Redesigning a minibinder against GcvA

The target is GcvA, the glycine cleavage system transcriptional activator of Klebsiella pneumoniae.

Target sequence: MFAGKKSAQIREILISESAWEEMTCLFAPSLIQRHLFNDVIYPVISPDLLKTRHLRSYSELCGLRLLHDSMPQNAYSTHWRSYFARLGLYDLNVEAGTGFSRADLVLQAACAGQGIALSRHSLCAMEVSNGALIRPFTDIVEDGQVWLTCPRNNEKRPRVQALINWLTQETARHIAERTQILGEYTLHKAG

Starting minibinder: MLRLSPKPKSFQEFFLMLANAAREKEERGEDPEQVPIDVDGVPFVISRLTEEQRRRRERRRRR

Backbone model:
Amino acid sequence: MFAGKKSAQIREILISESAWEEMTCLFAPSLIQRHLFNDVIYPVISPDLLKTRHLRSYSELCGLRLLHDSMPQNAYSTHWRSYFARLGLYDLNVEAGTGFSRADLVLQAACAGQGIALSRHSLCAMEVSNGALIRPFTDIVEDGQVWLTCPRNNEKRPRVQALINWLTQETARHIAERTQILGEYTLHKAG
Amino acid sequence: MLRLSPKPKSFQEFFLMLANAAREKEERGEDPEQVPIDVDGVPFVISRLTEEQRRRRERRRRR
Repeated sequence: MFAGKKSAQIREILISESAWEEMTCLFAPSLIQRHLFNDVIYPVISPDLLKTRHLRSYSELCGLRLLHDSMPQNAYSTHWRSYFARLGLYDLNVEAGTGFSRADLVLQAACAGQGIALSRHSLCAMEVSNGALIRPFTDIVEDGQVWLTCPRNNEKRPRVQALINWLTQETARHIAERTQILGEYTLHKAG
Repeated sequence: MLRLSPKPKSFQEFFLMLANAAREKEERGEDPEQVPIDVDGVPFVISRLTEEQRRRRERRRRR
């Protein structure tokens, strides 16, 4: 029982991993690949908390509680040291603060004035747009390329088409609105 | 597997669901880059890649 169950899970994981690698291949004609967008990362803070501080430079962050993402570094998480490395800022001690296991908890804590968070625009666009969170600095860091992949013959199925169409429309709207929502910014591109 | 029924109301809701699914995979020791989704019983994969990861995968496909 145990060995058979693990063997099945291992095969499914291996097949999924192999299929995923093929799904990102430019020359895999059995697959459809759709680049959706490139995400950006930036600090956010509630207006109420910012009113009690002077944030003229990143060195002044030592006076604020940093809100941390406890997920290991990958394309879904945000990490203050990695963010600052992209800006060429290596001297900041940003290890202290409060860790959270979920991105929405980090954002909720920031909205409640518990500290400054590092967030992806795809996850906080509404809060920045409505003023619940503001950007104390103009830097944004490009990180995280988002792709949709599917088998080519499945693309024609109506509910698959509806998802692709919905994602295409929503992504186009998101990108068109981003400059308006963020205002002036300095973009630090990937690589 | 992230199941899309009903469809998320917004772009931000969709990507929050993806971020949470990726975190659950990470907690299980699985690769968080790939989030399989179920549309009418058909798997799609949403992947989020760093630039280094994308370049590595592009090179493998050209071989």

All structures and outcomes here are computed, not measured.

1. What happens on changing the binder's phenylalanine 14 to tyrosine and isoleucine 46 to methionine? Phe14, in the first helix, rests against target Trp166 and Leu167; Ile46, in the third strand, against target Leu148. Result: the design ranks lower than the start, which remains the incumbent. Tyr14 keeps both partners, while Met46 trades Leu148 for target Leu36 and Val146, perhaps a poorer fit for a long, flexible chain.

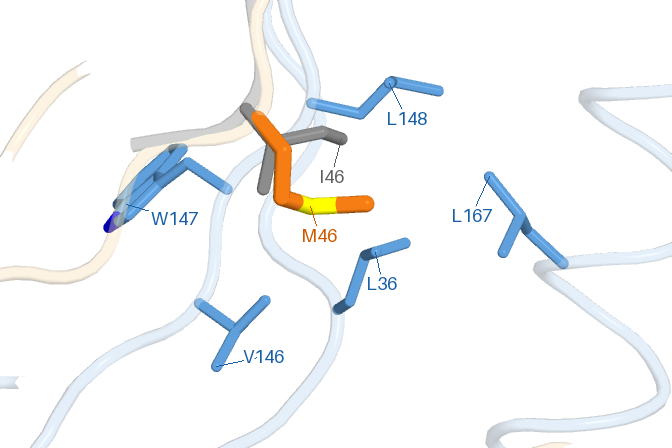
Isoleucine 46 to methionine near target Leu36, Val146 and Leu148, with the old side chain gray, the new orange and target residues blue. Here and below, any dashes link polar atoms that lie close in one sampled model; some don't hold up in repeat predictions, and the text doesn't count them.

2. How about isoleucine 46 to tyrosine with arginine 61 to lysine? Ile46 contacts target Leu148, and Arg61, in the second helix, only grazes target residues 25 to 27. Result: this pair underperforms in silico. Tyr46 leaves Leu148 for target Tyr76 and Val146, and Lys61 finds no stable partner. The ring may not suit the isoleucine's site.

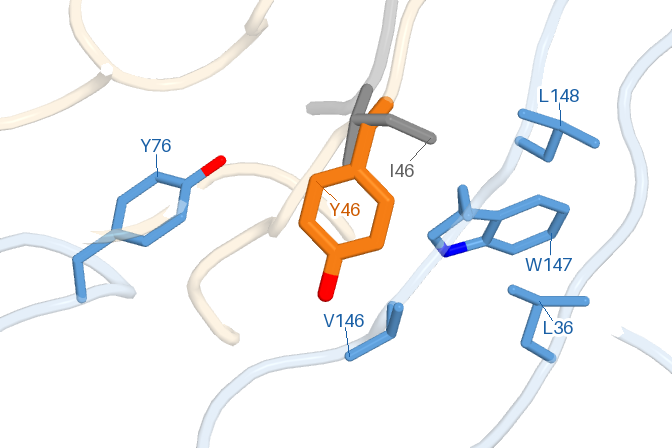
Isoleucine 46 to tyrosine, with target Tyr76, Val146 and Leu148.

3. What do phenylalanine 11 to valine and arginine 57 to histidine do? Phe11, in the first helix, meets target Phe37, Glu170, Thr171 and His174; Arg57, in the second, has no consistent contact. Result: the design is predicted to bind better and becomes the incumbent. Val11 retains Glu170 and His174. His57 lies against target Leu26 and Phe27 and hydrogen bonds to the Leu26 backbone. That new foothold is a plausible cause, though neither substitution is tested alone.

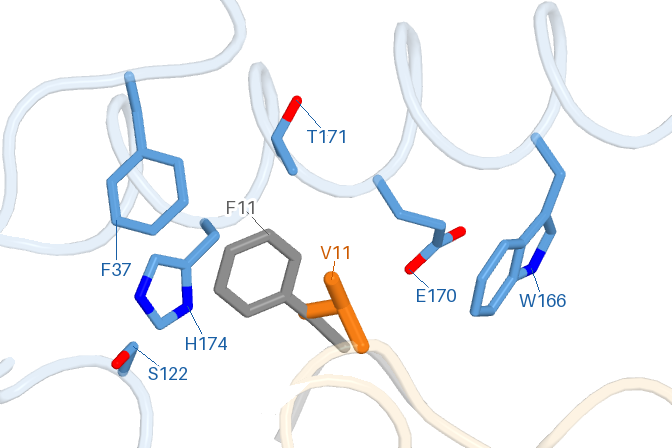
Phenylalanine 11 to valine, with target Phe37, Glu170, Thr171 and His174.

4. What follows from phenylalanine 15 to methionine, aspartate 40 to methionine and glutamate 51 to lysine? Phe15, in the first helix, contacts target Phe37, Ser122 and Thr171. Loop residue Asp40 touches target Arg159 and makes a backbone hydrogen bond with Arg157. Glu51, in the second helix, hydrogen bonds to target Gln145. Result: the combination is expected to reduce affinity. The binder shifts, Met15 swaps Thr171 for target Tyr76, and Met40 makes a backbone bond with Arg159. Lys51 loses Gln145, possibly because lysine cannot accept a hydrogen bond as glutamate does.

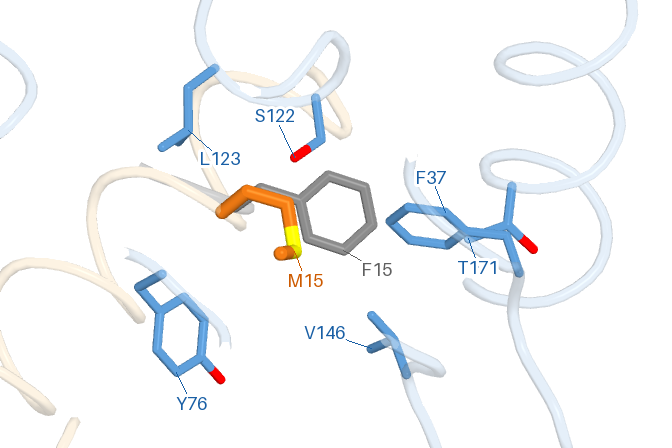
Phenylalanine 15 to methionine, with target Phe37, Tyr76 and Ser122.

5. How do lysine 7 to arginine and leucine 49 to methionine fare? Lys7, in a loop, leans on target Trp166; Leu49, in the third strand, pairs its backbone with target Gln145. Result: the design ranks lower. Both contacts persist and Met49 adds target Trp147, but binder Val45 loses target Met23 and His57 loses its hydrogen bond. These indirect losses may outweigh the gain.

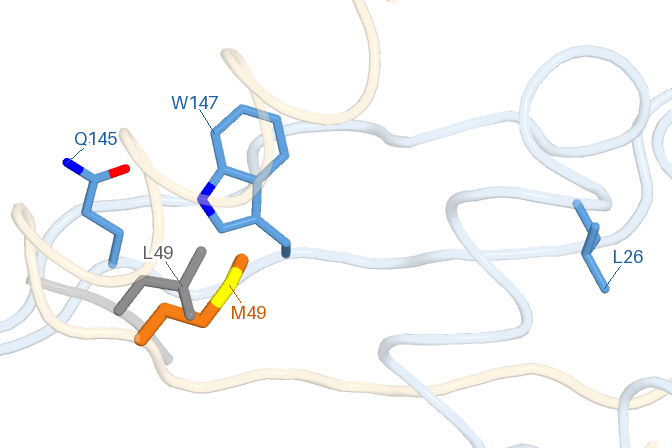
Leucine 49 to methionine, with target Leu26, Gln145 and Trp147.

6. What of proline 6 to lysine, lysine 7 to arginine and glutamate 51 to lysine? Loop residue Pro6 has no regular partner, Lys7 touches target Trp166, and Glu51 bonds to target Gln145. Result: the changes are predicted to destabilize the complex. Lys6 stays unengaged and Arg7 keeps Trp166. Lys51 merely brushes Gln145, again suggesting that the glutamate's bond matters.

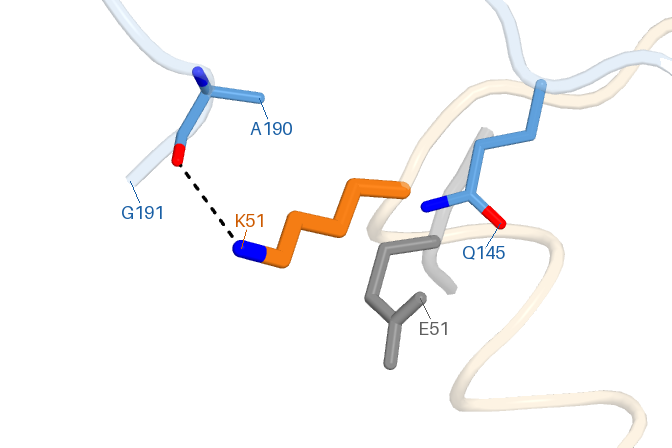
Glutamate 51 to lysine, with target Gln145, Ala190 and Gly191.

7. What if lysine 7 to arginine and leucine 49 to methionine are joined by glutamate 33 to histidine? Loop residue Glu33 skims target Ala75 and Tyr76, while Lys7 meets target Trp166 and Leu49 pairs with target Gln145. Result: the design is predicted to bind worse. His33 engages target Asn74 and Ala75, and Met49 reaches target Trp20. However, the binder moves and its Pro36 loses Trp20, so contacts seem to be exchanged more than added.

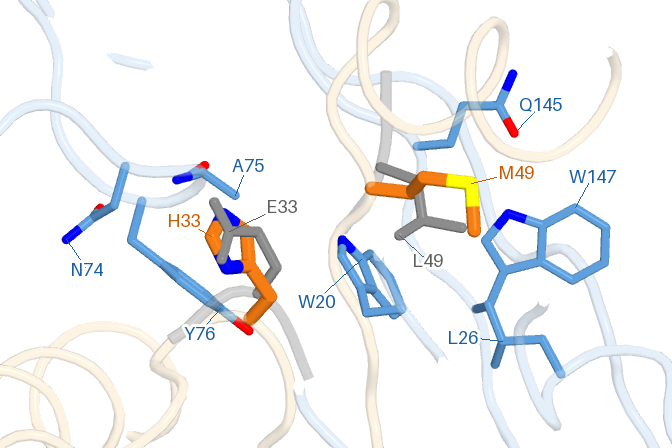
Leucine 49 to methionine and glutamate 33 to histidine, with target Trp20, Asn74, Ala75 and Gln145.

8. What comes of glutamine 12 to threonine, phenylalanine 15 to glutamine and arginine 61 to leucine? Gln12, in the first helix, hydrogen bonds to target Glu127 and the backbone of Leu123, Ala125 and Met126. Phe15 contacts target Phe37, Ser122 and Thr171, and Arg61 now rests on target Phe27. Result: the variant underperforms in silico, and the binder repositions. Leu61 keeps Phe27, but Thr12 looks too short for the hydrogen bond network, and Gln15 puts a polar amide against Phe37.

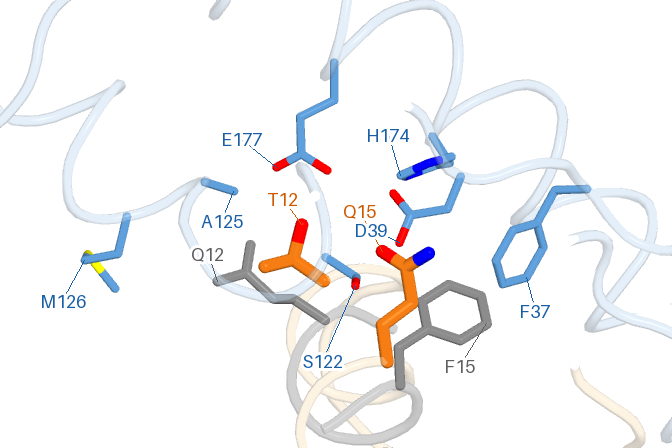
Glutamine 12 to threonine and phenylalanine 15 to glutamine, with target Phe37, Ser122 and Ala125.

9. Where do leucine 49 to methionine, arginine 54 to asparagine and glutamate 58 to lysine lead? Leu49 pairs with target Gln145. In the second helix, Arg54 and Glu58 flank target Phe27, and Arg54 also touches Gln145 and Trp147. Result: the design ranks lower. The binder shifts, Met49 picks up Trp147 and Asn54 bonds to Gln145, but neither Asn54 nor Lys58 holds Phe27, which probably loosens this helix.

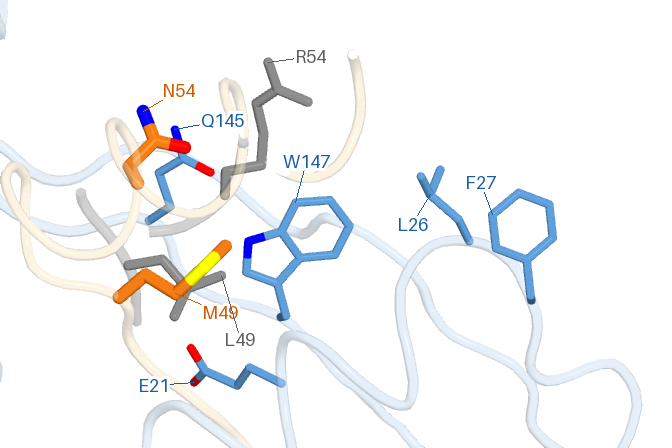
Leucine 49 to methionine and arginine 54 to asparagine, with target Phe27, Gln145 and Trp147.

10. What about glutamate 33 to leucine, valine 42 to glutamate and proline 43 to serine? Glu33 grazes target Ala75 and Tyr76. In the third strand, Val42 contacts target Asn154, Arg157 and Val160, and Pro43 lightly touches target Met23, Cys150 and Pro151. Result: these substitutions are expected to reduce affinity. Leu33 settles on Ala75, Ser43 stays peripheral and Glu42 forms a salt bridge with Arg157. That bridge may not repay placing a charge beside nonpolar Val160.

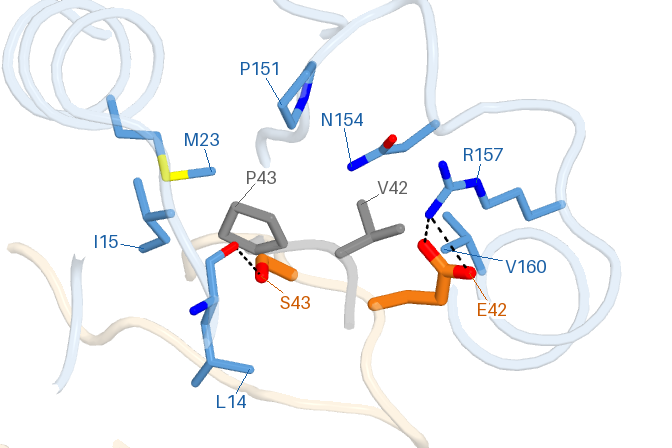
Valine 42 to glutamate and proline 43 to serine, with target Pro151, Arg157 and Val160.

11. How does the design respond to glutamine 12 to valine, glutamine 34 to asparagine and phenylalanine 44 to threonine? Gln12 bonds along the target's 123 to 127 stretch, and Gln34, in the second strand, to the backbone of target Thr24. Phe44, in the third strand, nestles among target Leu148, Cys150, Val160, Leu163 and Ile164. Result: it is predicted to bind far worse. Val12 and Asn34 lose their hydrogen bonds, and Thr44 keeps only Leu148. Shortening all three probably removes both polar anchoring and hydrophobic burial.

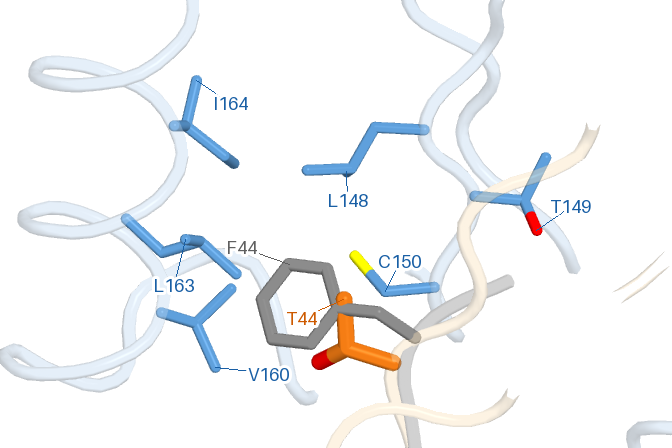
Phenylalanine 44 to threonine, with target Leu148, Val160, Leu163 and Ile164.

12. What do leucine 49 to methionine and glutamate 51 to lysine do together? Both original residues bond to target Gln145, through backbone and side chain respectively. Result: the pair ranks far lower. Met49 adds target Trp147, and Lys51 abandons Gln145 for the backbone of target Gly191. Binder Val45, Arg54 and His57 lose contacts as in step 5, so the missing Gln145 bond may explain the steeper drop.

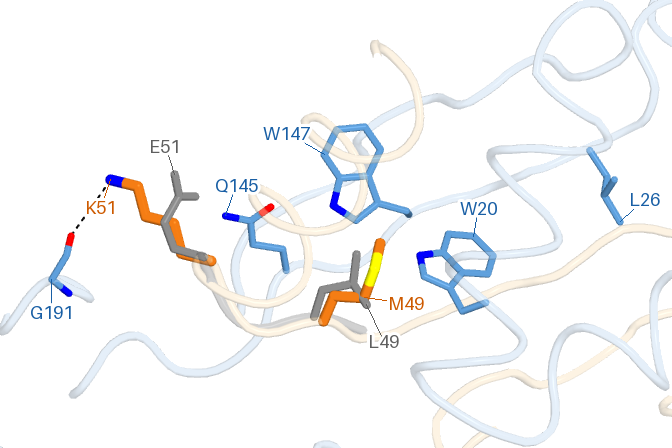
Leucine 49 to methionine and glutamate 51 to lysine, with target Gln145, Trp147 and Gly191.

13. What is the effect of arginine 3 to methionine, isoleucine 46 to leucine and arginine 61 to glutamine? Arg3, in the first strand, has no lasting contact; Ile46 meets target Leu148 and Arg61 target Phe27. Result: the design underperforms in silico. Met3 stays free, both contacts survive, and Gln61 adds a bond to the backbone of target Ala28. Binder His57 loses its hydrogen bond, but otherwise the contacts offer little explanation.

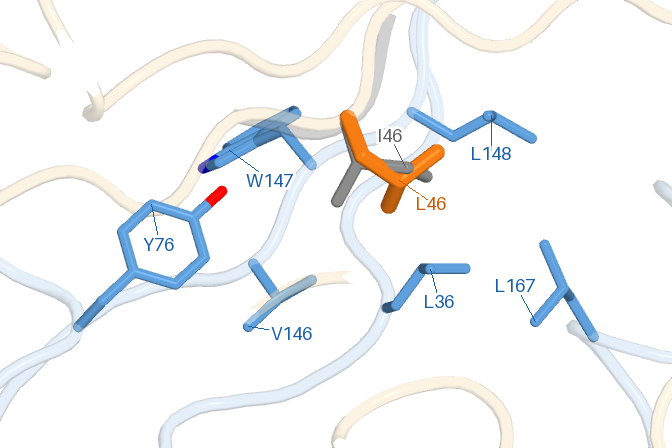
Isoleucine 46 to leucine, with target Leu36, Val146 and Leu148.

14. What happens with arginine 23 to alanine, arginine 48 to tyrosine and glutamate 51 to proline? Arg23, in the first helix, forms a salt bridge with target Asp69 and bonds to the Ser101 backbone. Arg48, in the third strand, bridges to target Asp39 but sits near the like-charged target Arg120. Glu51 bonds to target Gln145. Result: the set is predicted to destabilize the complex. Tyr48 hydrogen bonds to Arg120, Ala23 touches only target Arg102, and Pro51 only target Ala190. The lost polar links likely outweigh the relief of repulsion.

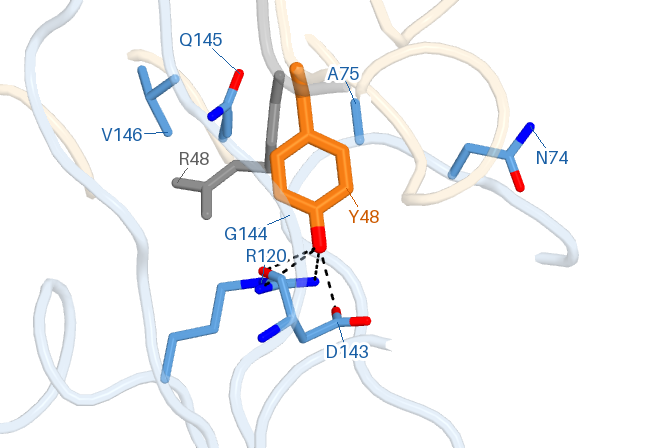
Arginine 48 to tyrosine, with target Arg120, Gly144 and Val146.

15. How do leucine 18 to phenylalanine and glutamate 26 to proline play out? Both sit in the first helix, Leu18 brushing target Tyr76 and Glu26 lying against target Met71 and Pro72. Result: the design is predicted to bind much worse. Phe18 engages Tyr76, while Pro26 keeps only Met71. Proline lacks the backbone hydrogen a helix relies on, making it the likelier cause.

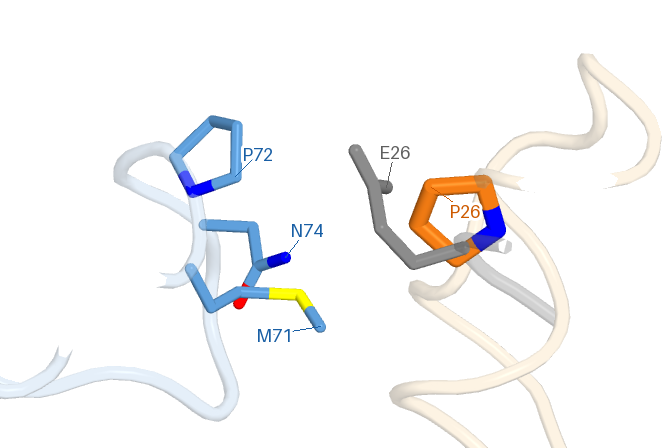
Glutamate 26 to proline, with target Met71, Pro72 and Asn74.

16. What about proline 32 to methionine with arginine 61 to lysine? Loop residue Pro32 touches target Asn74, and Arg61 target Phe27. Result: the variant ranks lower. Lys61 keeps Phe27 and Met32 extends to target Met71 and Tyr76. Binder Glu26 loses Met71 and Arg23 its bond to target Ser101, so the methionine may be displacing its neighbors.

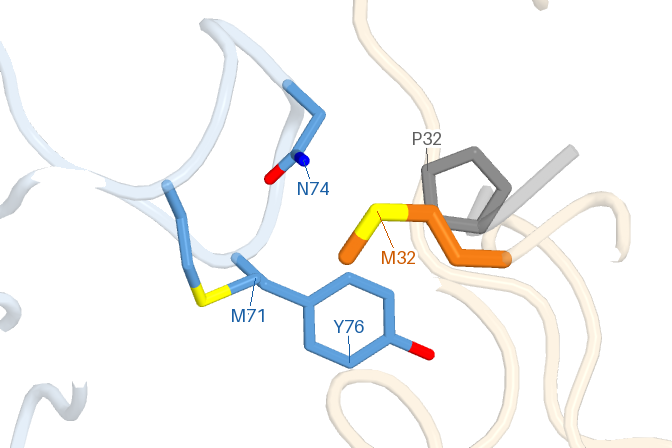
Proline 32 to methionine, with target Met71, Asn74 and Tyr76.

17. How does arginine 23 to serine combine with arginine 48 to tyrosine? These arginines form salt bridges with target Asp69 and Asp39, respectively. Result: the pair is expected to reduce affinity. The binder shifts, Ser23 bonds to target Asn74, and Tyr48 bonds to Asp39 and target Arg120. As in step 14, neutral replacements seem not to make up for the charge pairs.

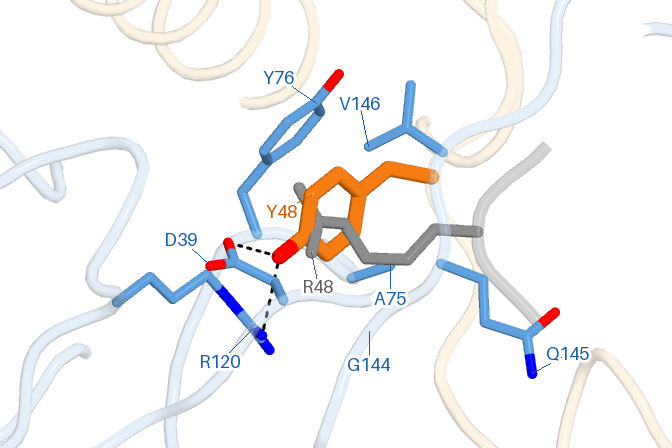
Arginine 48 to tyrosine, with target Asp39, Tyr76 and Arg120.

18. What results from phenylalanine 15 to methionine, isoleucine 37 to valine and aspartate 40 to methionine? Phe15 contacts target Phe37, Ser122 and Thr171, and Asp40 target Arg157 and Arg159. Ile37, in the second strand, has no steady partner. Result: the design outperforms the incumbent in silico and replaces it. Met15 trades Thr171 for target Val146, and binder Val11 gains Phe37 and Thr171, suggesting a snugger shared fit. Val37 stays off the interface and Met40 only skims Arg159. Both methionines appeared in step 4, so keeping Glu51, adding Val37, or both, apparently makes the difference.

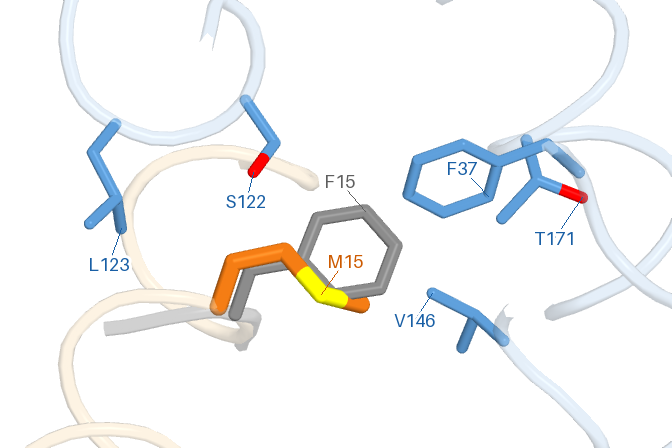
Phenylalanine 15 to methionine, with target Phe37, Ser122 and Val146.

The design from step 18 is the best overall, ranking far higher than the start with a confidently predicted interface. It carries Val11 and His57 from step 3, plus Met15, Val37 and Met40.

Final minibinder: MLRLSPKPKSVQEFMLMLANAAREKEERGEDPEQVPVDVMGVPFVISRLTEEQRRRHERRRRR

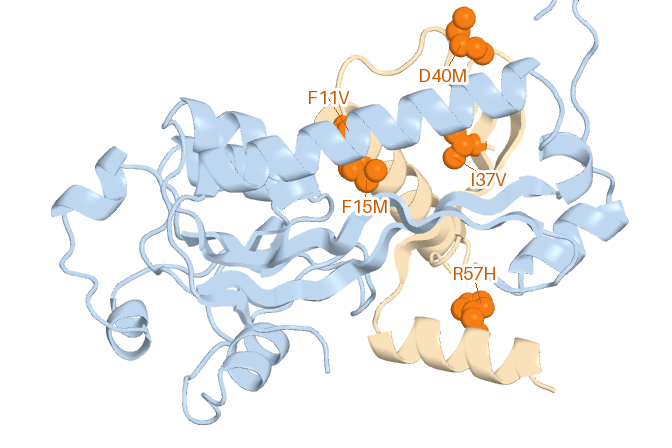
The final complex, target pale blue and binder pale orange, with side chains that differ from the start as orange spheres.

Since substitutions always come in groups, advice on single positions is inferred. The predictions favor a binder strand whose residues 45, 47 and 49 pair with the backbone of target Thr149, Trp147 and Gln145. Along it, they favor a large hydrophobe at 44 and isoleucine at 46 against target Leu148, arginine at 48 for target Asp39, and leucine at 49.

In the binder's first helix, they favor nonpolar Val11 and Met15 against target Phe37, and the long amide of Gln12 for the target backbone around Ala125. Arg23 is worth keeping near target Ser101, although its salt bridge is absent from the final model. In the second helix, they favor Glu51 bonded to target Gln145, with Arg54, His57, Glu58 and Arg61 gathered around target Phe27.

They weigh against shortening the binder's side chains at 12 and 44, proline at 26, lysine at 51 and methionine at 49. Many lower-ranked designs gain a local contact while losing the bond from binder His57 to target Leu26, so any new contact should be judged against what it disturbs elsewhere.